The target was the 4'-phosphopantetheinyl transferase family protein from Brevibacillus porteri.

Target sequence: MSHSHKLVAFAFSRDRLLGVDVEHLRHIPEMEQLMSYFHPVEREGILRLPSDEQQQAFFDCWTRKEAFVKATGEGLSRPLDSFFMEKQDGSFTVNGAGIRSGDWKIYGFTPGRGYAGAVAIRRERP

Starting antibody Fv, numbered sequentially along each chain: VH: QVQLQQPGAELVKPGASVKLSCKASGYTFTIDIVHWVKQRPGHGLEWIGEIFPEFDIINYNEKIQKKATLTADKSSSTAFMQLSSLTSEDSAVYYCARFDIEIDEMVWGAGTTVTVSS VL: DILLTQSPAILSVSPGERVSFSCRASQSVSNNLHWYQQRTNGSPRLLIKYATSLASGIPSRFSGSGSGTDFTLSINSVESEDIANYYCQQVYTLPYTFGSGTKLEIK

A model of the two together, with the target as the first chain:
Amino acid sequence: MSHSHKLVAFAFSRDRLLGVDVEHLRHIPEMEQLMSYFHPVEREGILRLPSDEQQQAFFDCWTRKEAFVKATGEGLSRPLDSFFMEKQDGSFTVNGAGIRSGDWKIYGFTPGRGYAGAVAIRRERP
Amino acid sequence: QVQLQQPGAELVKPGASVKLSCKASGYTFTIDIVHWVKQRPGHGLEWIGEIFPEFDIINYNEKIQKKATLTADKSSSTAFMQLSSLTSEDSAVYYCARFDIEIDEMVWGAGTTVTVSS
Amino acid sequence: DILLTQSPAILSVSPGERVSFSCRASQSVSNNLHWYQQRTNGSPRLLIKYATSLASGIPSRFSGSGSGTDFTLSINSVESEDIANYYCQQVYTLPYTFGSGTKLEIK
Repeated sequence: MSHSHKLVAFAFSRDRLLGVDVEHLRHIPEMEQLMSYFHPVEREGILRLPSDEQQQAFFDCWTRKEAFVKATGEGLSRPLDSFFMEKQDGSFTVNGAGIRSGDWKIYGFTPGRGYAGAVAIRRERP
Repeated sequence: QVQLQQPGAELVKPGASVKLSCKASGYTFTIDIVHWVKQRPGHGLEWIGEIFPEFDIINYNEKIQKKATLTADKSSSTAFMQLSSLTSEDSAVYYCARFDIEIDEMVWGAGTTVTVSS
Repeated sequence: DILLTQSPAILSVSPGERVSFSCRASQSVSNNLHWYQQRTNGSPRLLIKYATSLASGIPSRFSGSGSGTDFTLSINSVESEDIANYYCQQVYTLPYTFGSGTKLEIK
């Protein structure tokens, strides 16, 4: 809680299009229902995994999507199923209407054991 | 070009501590990860840990005895690793490496040779 | 920990030959594998990032392939400056780990 709030506050204070999300991995009874809000590409990717890996994958996806919508300033106003992220060279690109390919880089990271994290960065173009 | 400056050598007594520095120069504002790696002759490369200075996130290698404390000073673009309770097993070259997550580039320092001698 | 096994320990080739370095992971690391060169008395130098991507400033004679558990670094025409140790590193899960290395010698 305090660590993720600190990261969000820092990103806005630097006056930069940057979003970050960190989540503690935990059991969520309605995880499959919550996955219905993800883009189908992402949902099916998670469901293909062994059941003991799905919790991690869910929070990895959740933190990436939250980091992006925080960076754009849209938050909950952008439907999570209107875009999807595709892994490319150790990071993720964002695909969806109104999103230019290459404008965004989403980096997943492990903040510590039992956590998932992601940062979304708007790339400066030459 | 980003360059990482590390002191070349540190001579320390058993039981003492040493604080190793890794200063970035030629640096533009970016989001980065600073890694630390130990290399002993005959033992290969061993990842010690990483620090995300912008986010105050630190990950240590939990499979080895904790000897290191990682810190960073953003105003001086310097990362630090303090090694404590030194023994001869800690004599090694210690590298820092910086990964810029925005452009996917990595730069390594030249390393600091730590010699623990009575 | 994910164990990275590099074989062979030593490769000895003639200038201009193609050479390949093997790295096998004890479990899948997807594409989260890097290749490094380390010359005698030098620091590690990133050659290939994320299994296949050539790092900035690295000659095109270097290439990487593989995914999951089986990875290959190749030099399509070995030059004398390529004499070094070569290491793979997984960056998929903590703690990150390195292979034991393969030494390249040139006849």

All structures and binding outcomes described here were computed, not measured.

## Mutant 1

H:F55Y and L:Y50F changed residues that touched Leu7 and Asp89/Gly90, respectively (H: and L: mark the antibody's heavy and light chains; unprefixed residues are the target's). The pair was expected to weaken the complex greatly. No reliable pose emerged, leaving the effect of each hydroxyl change unresolved.

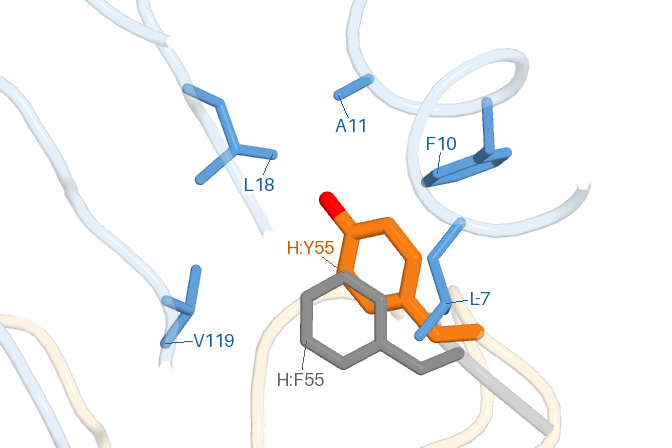
H:F55Y overlaid on the parent's pose near Leu7, Phe10 and Leu18, with the old side chain gray, the new orange and target residues blue. The close-ups each come from a single predicted structure, whose polar contacts are dashed; a bond that most other predictions lack is treated as absent in the text.

## Mutant 2

H:F52Y and H:D104H altered a contact with Phe109 and a salt bridge to Lys105. Predicted binding was far worse than the parent's. The mutant could not be placed confidently, possibly because histidine removed the charge complementing Lys105.

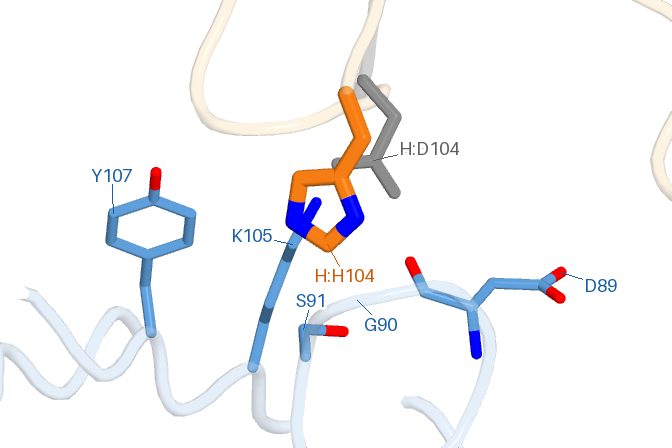
H:D104H overlaid on the parent's pose near Asp89 and Lys105.

## Mutant 3

H:F55H and L:Y50I replaced the rings against Leu7 and Asp89/Gly90. Modelled binding was judged far worse. With no dependable pose, the cause remained unclear.

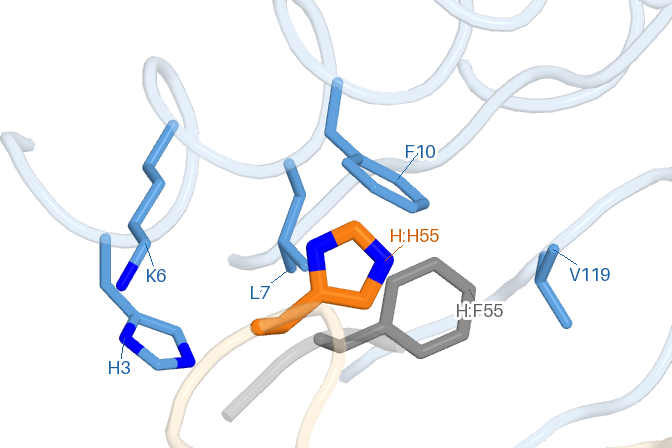
H:F55H overlaid on the parent's pose near Leu7 and Phe10.

## Mutant 4

H:F52Y, against Phe109, was paired with L:N31H, where asparagine grazed Lys87 and Asp89. Predicted affinity fell sharply. Both mutants carrying H:Tyr52 lacked a reliable pose, suggesting, without isolating the swap, that a hydroxyl suited this hydrophobic contact poorly.

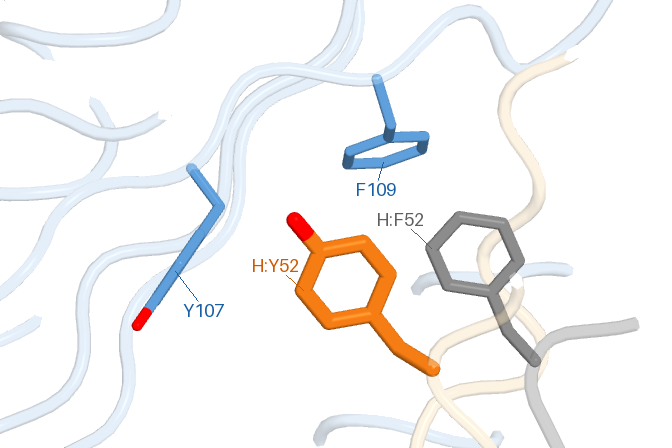
H:F52Y beside Tyr107 and Phe109.

## Mutant 5

H:F55V shrank the residue on Leu7, and H:D104E lengthened the acid paired with Lys105. The mutant was predicted to be strongly affinity-enhancing and became the parent.

In a shifted pose, H:Val55 contacted Leu7, Val20 and Phe109. H:Glu104 kept the salt bridge and hydrogen-bonded to the Gly90 and Ser91 backbone, despite approaching the like-charged Asp89. H:Glu54 moved from Phe10 to Leu18, and H:Asp56 lost its bridge to Lys6. Valine's compact fit and glutamate's reach may both have helped.

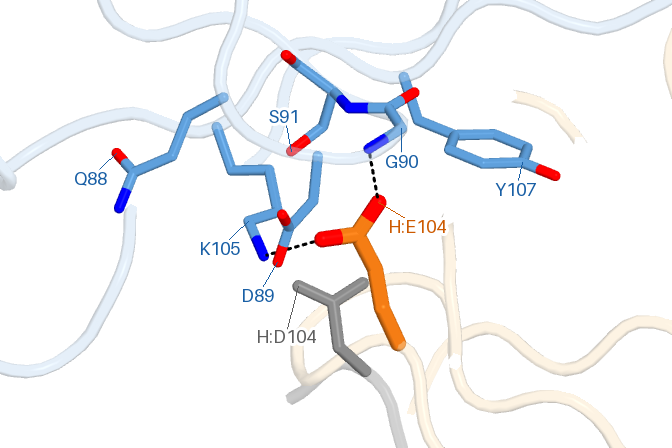
H:D104E beside Gly90, Ser91 and Lys105.

## Mutant 6

H:V55Y and H:I101M replaced branched residues contacting Leu7/Val20/Phe109 and Tyr107/Ile121, respectively. A much weaker complex was expected. No trustworthy pose was found; tyrosine may have crowded the patch that valine fitted.

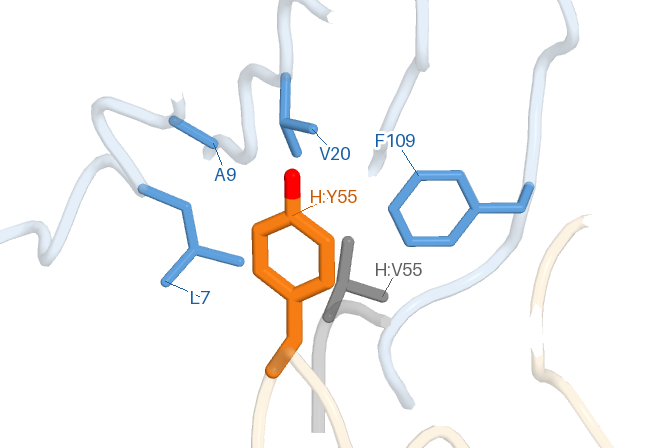
H:V55Y overlaid on the parent's pose near Leu7, Val20 and Phe109.

## Mutant 7

H:F29D replaced a ring lying against Arg14, while H:V55F restored phenylalanine where valine met Leu7, Val20 and Phe109. Computed binding was far worse than the parent's. Placement was again uncertain, consistent with a preference for small H:Val55, although H:Asp29 could also have been responsible.

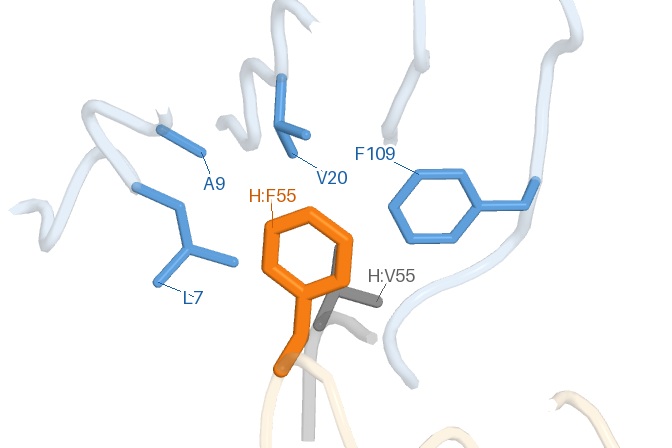
H:V55F overlaid on the parent's pose near Leu7, Val20 and Phe109.

## Mutant 8

L:Y50R and L:L94F changed residues resting on Asp89/Gly90 and Thr110. Modelled binding was judged much poorer. Although arginine could in principle complement Asp89, no credible pose emerged to explain the result.

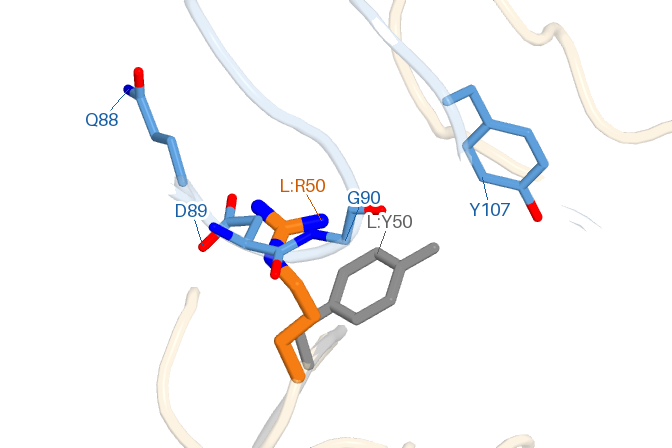
L:Y50R overlaid on the parent's pose near Asp89 and Gly90.

## Mutant 9

H:F29K replaced the ring on Arg14, and H:I57V trimmed the residue on Pro111. Predicted affinity improved, and both swaps were kept. H:Val57 still contacted Pro111, whereas H:Lys29 only brushed Ser13, Arg14 and Arg16. These contacts did not explain the gain.

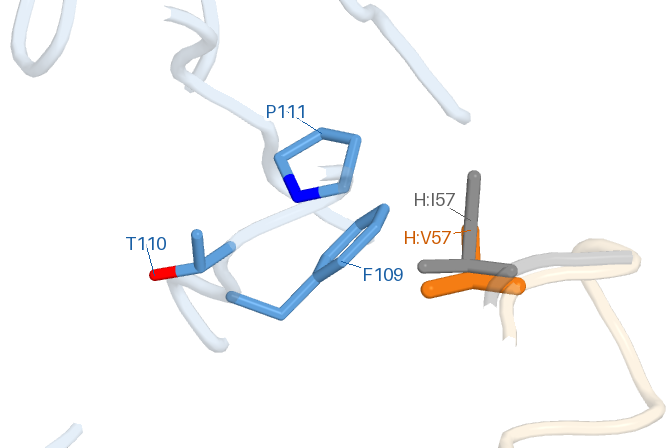
H:I57V beside Phe109, Thr110 and Pro111.

## Mutant 10

H:E54F changed a residue on Leu18, and L:S30Q one without a stable target contact. The prediction classed the mutant as strongly affinity-reducing. H:Phe54 stayed on Leu18 and L:Gln30 grazed Lys87, but H:Ile31 lost Ile121. The bulky ring may have disturbed neighbouring packing.

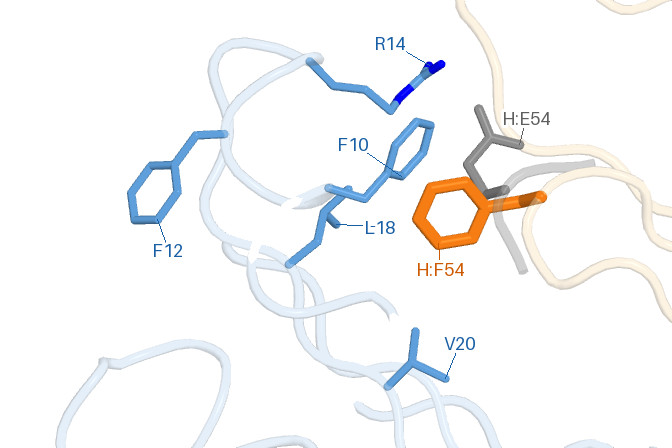
H:E54F beside Phe10, Phe12 and Leu18.

## Mutant 11

H:K29R replaced the lysine brushing Ser13, Arg14 and Arg16; H:M106E changed a residue with no persistent target contact. The swaps were expected to strengthen the complex and were carried forward.

H:Arg29 formed a salt bridge with Glu124, lay against Arg16 despite their like charges, and hydrogen-bonded to it through its own backbone. Arginine's broad, flat guanidinium group plausibly helped, though H:Glu106, still without a stable contact, could have acted indirectly.

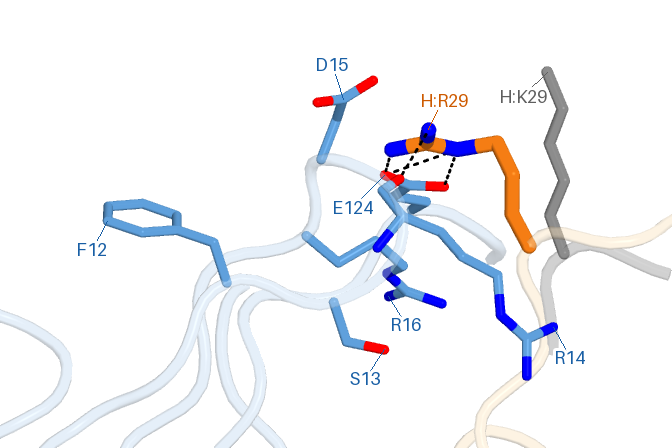
H:K29R beside Arg16 and Glu124.

## Mutant 12

H:I33L altered a residue on Tyr107, and L:K49R a framework lysine at the edge of Asp89. Predicted binding was far below the parent's.

L:Arg49 gained a salt bridge to Asp89, H:Ile101 reached Ile121, and L:Leu94 reached Gly112. However, H:Leu33 nearly lost Tyr107, and hydrogen bonds from H:Glu104 and L:Asn31 to the Ser91 and Asp89 backbone disappeared. These losses apparently outweighed the gains.

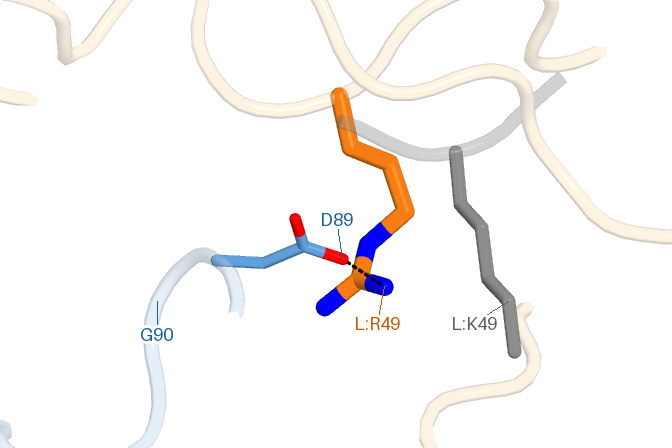
L:K49R beside Asp89 and Gly90.

## Mutant 13

H:I101W enlarged a residue on Tyr107, and L:Y50D replaced the ring over Asp89/Gly90. Computed binding was judged far worse.

The pose shifted: H:Trp101 contacted Tyr107, Val119 and Ile121, L:Asp50 paired with Lys87, and polar contacts formed with Asp15 and Glu53. Meanwhile, H:Ile31 left Arg16, and the H:Asp100–Arg125 and H:Glu102–Arg16 salt bridges broke. The original anchors probably mattered more than their replacements.

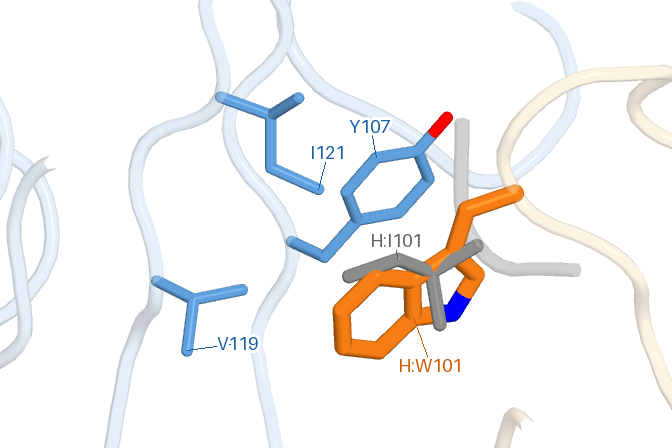
H:I101W beside Tyr107, Val119 and Ile121.

## Mutant 14

H:E102D shortened the acid bridging Arg16 and Arg125, while H:E104S removed the acid engaging Lys105, Gly90 and Ser91. Predicted affinity dropped steeply. No reliable pose remained, suggesting that these networks depended on glutamate's length, charge or both.

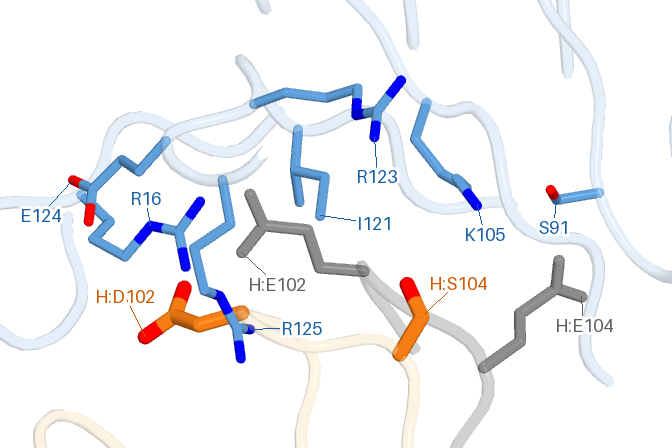
H:E102D and H:E104S overlaid on the parent's pose near Arg16, Lys105 and Arg125.

## Mutant 15

H:I31Q changed a residue against Arg16 and Ile121; H:E54T changed one that touched Leu18 and hydrogen-bonded to Ser13. The mutant was predicted to be strongly affinity-reducing.

H:Gln31 kept only Ile121, and H:Thr54 lost Ser13 and scarcely reached Leu18. Although H:Ile101 gained Ile121, the H:Phe52–Val119, H:Asp100–Arg125 and H:Glu102–Ile121 contacts were lost. Glutamine's polarity and threonine's shorter reach may have loosened this region.

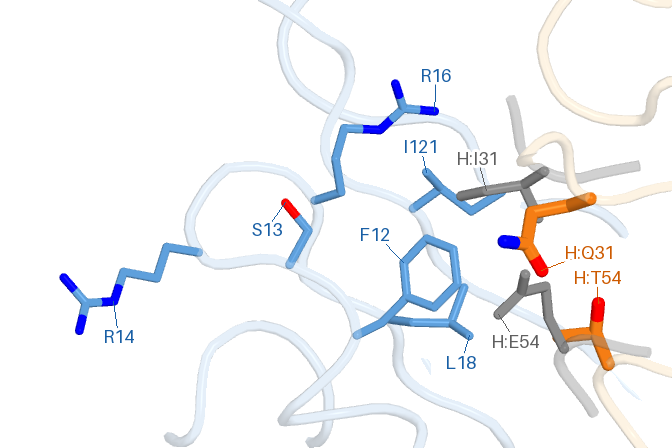
H:I31Q and H:E54T beside Ser13, Arg16, Leu18 and Ile121.

## Mutant 16

H:T28R changed a residue lacking stable target contacts, and H:F99L replaced a ring on Tyr107. The pair was expected to weaken the complex.

H:Arg28 found no partner, and H:Leu99 only grazed Tyr107. H:Ile101 took over Ile121 from H:Glu102, while Arg125 lost its bridge to H:Asp100 and its backbone hydrogen bond to H:Glu102. The aromatic ring may have helped position this loop.

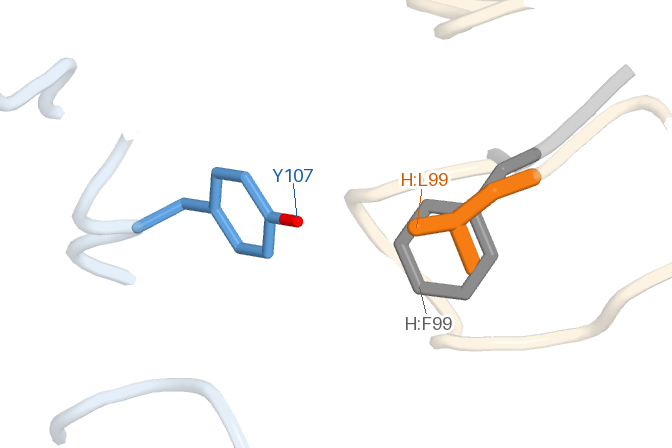
H:F99L beside Tyr107.

## Final design

Mutant 11 was best overall, with a confidently modelled interface and far better predicted binding than the start. It carried H:F29R, H:F55V, H:I57V, H:D104E and H:M106E.

Final sequence: VH: QVQLQQPGAELVKPGASVKLSCKASGYTRTIDIVHWVKQRPGHGLEWIGEIFPEVDVINYNEKIQKKATLTADKSSSTAFMQLSSLTSEDSAVYYCARFDIEIEEEVWGAGTTVTVSS VL: DILLTQSPAILSVSPGERVSFSCRASQSVSNNLHWYQQRTNGSPRLLIKYATSLASGIPSRFSGSGSGTDFTLSINSVESEDIANYYCQQVYTLPYTFGSGTKLEIK

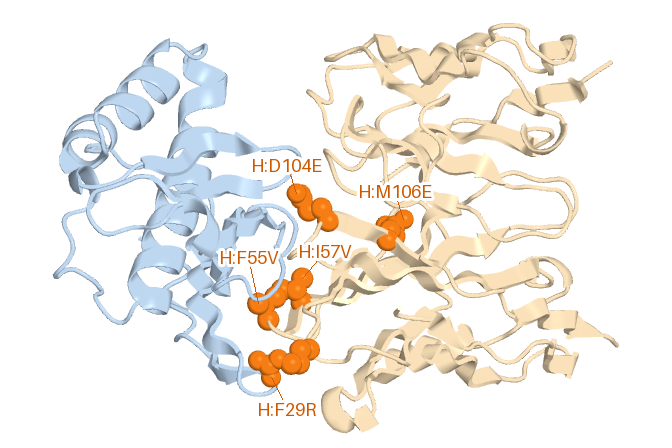
The final complex, with the target pale blue, the binder pale orange and side chains differing from the start as orange spheres.

The predictions favored closely fitted hydrophobic residues over the target's strands: H:Ile33, H:Phe99 and H:Ile101 on Tyr107, H:Phe52 on Phe109 and Val119, compact H:Val55 on Val20 and Phe109, and H:Ile31 on Arg16 and Ile121. H:Val57 sufficed at Pro111.

Around this core, they favored polar side chains with enough reach: H:Glu102 to Arg16 and Arg125, H:Asp100 to Arg125, H:Glu104 to Lys105 and the Gly90/Ser91 backbone, H:Glu54 to Ser13, and H:Arg29 to Glu124. L:Tyr50 covered Asp89 and Gly90.

Because swaps came in pairs, individual preferences remained inferences. The predictions argued against rings in place of H:Glu54 or H:Val55, a hydroxyl on H:Phe52, replacing L:Tyr50 or the hydrophobic residues on Tyr107, shortening H:Glu102 and H:Glu104, and gaining new salt bridges at the expense of these anchors.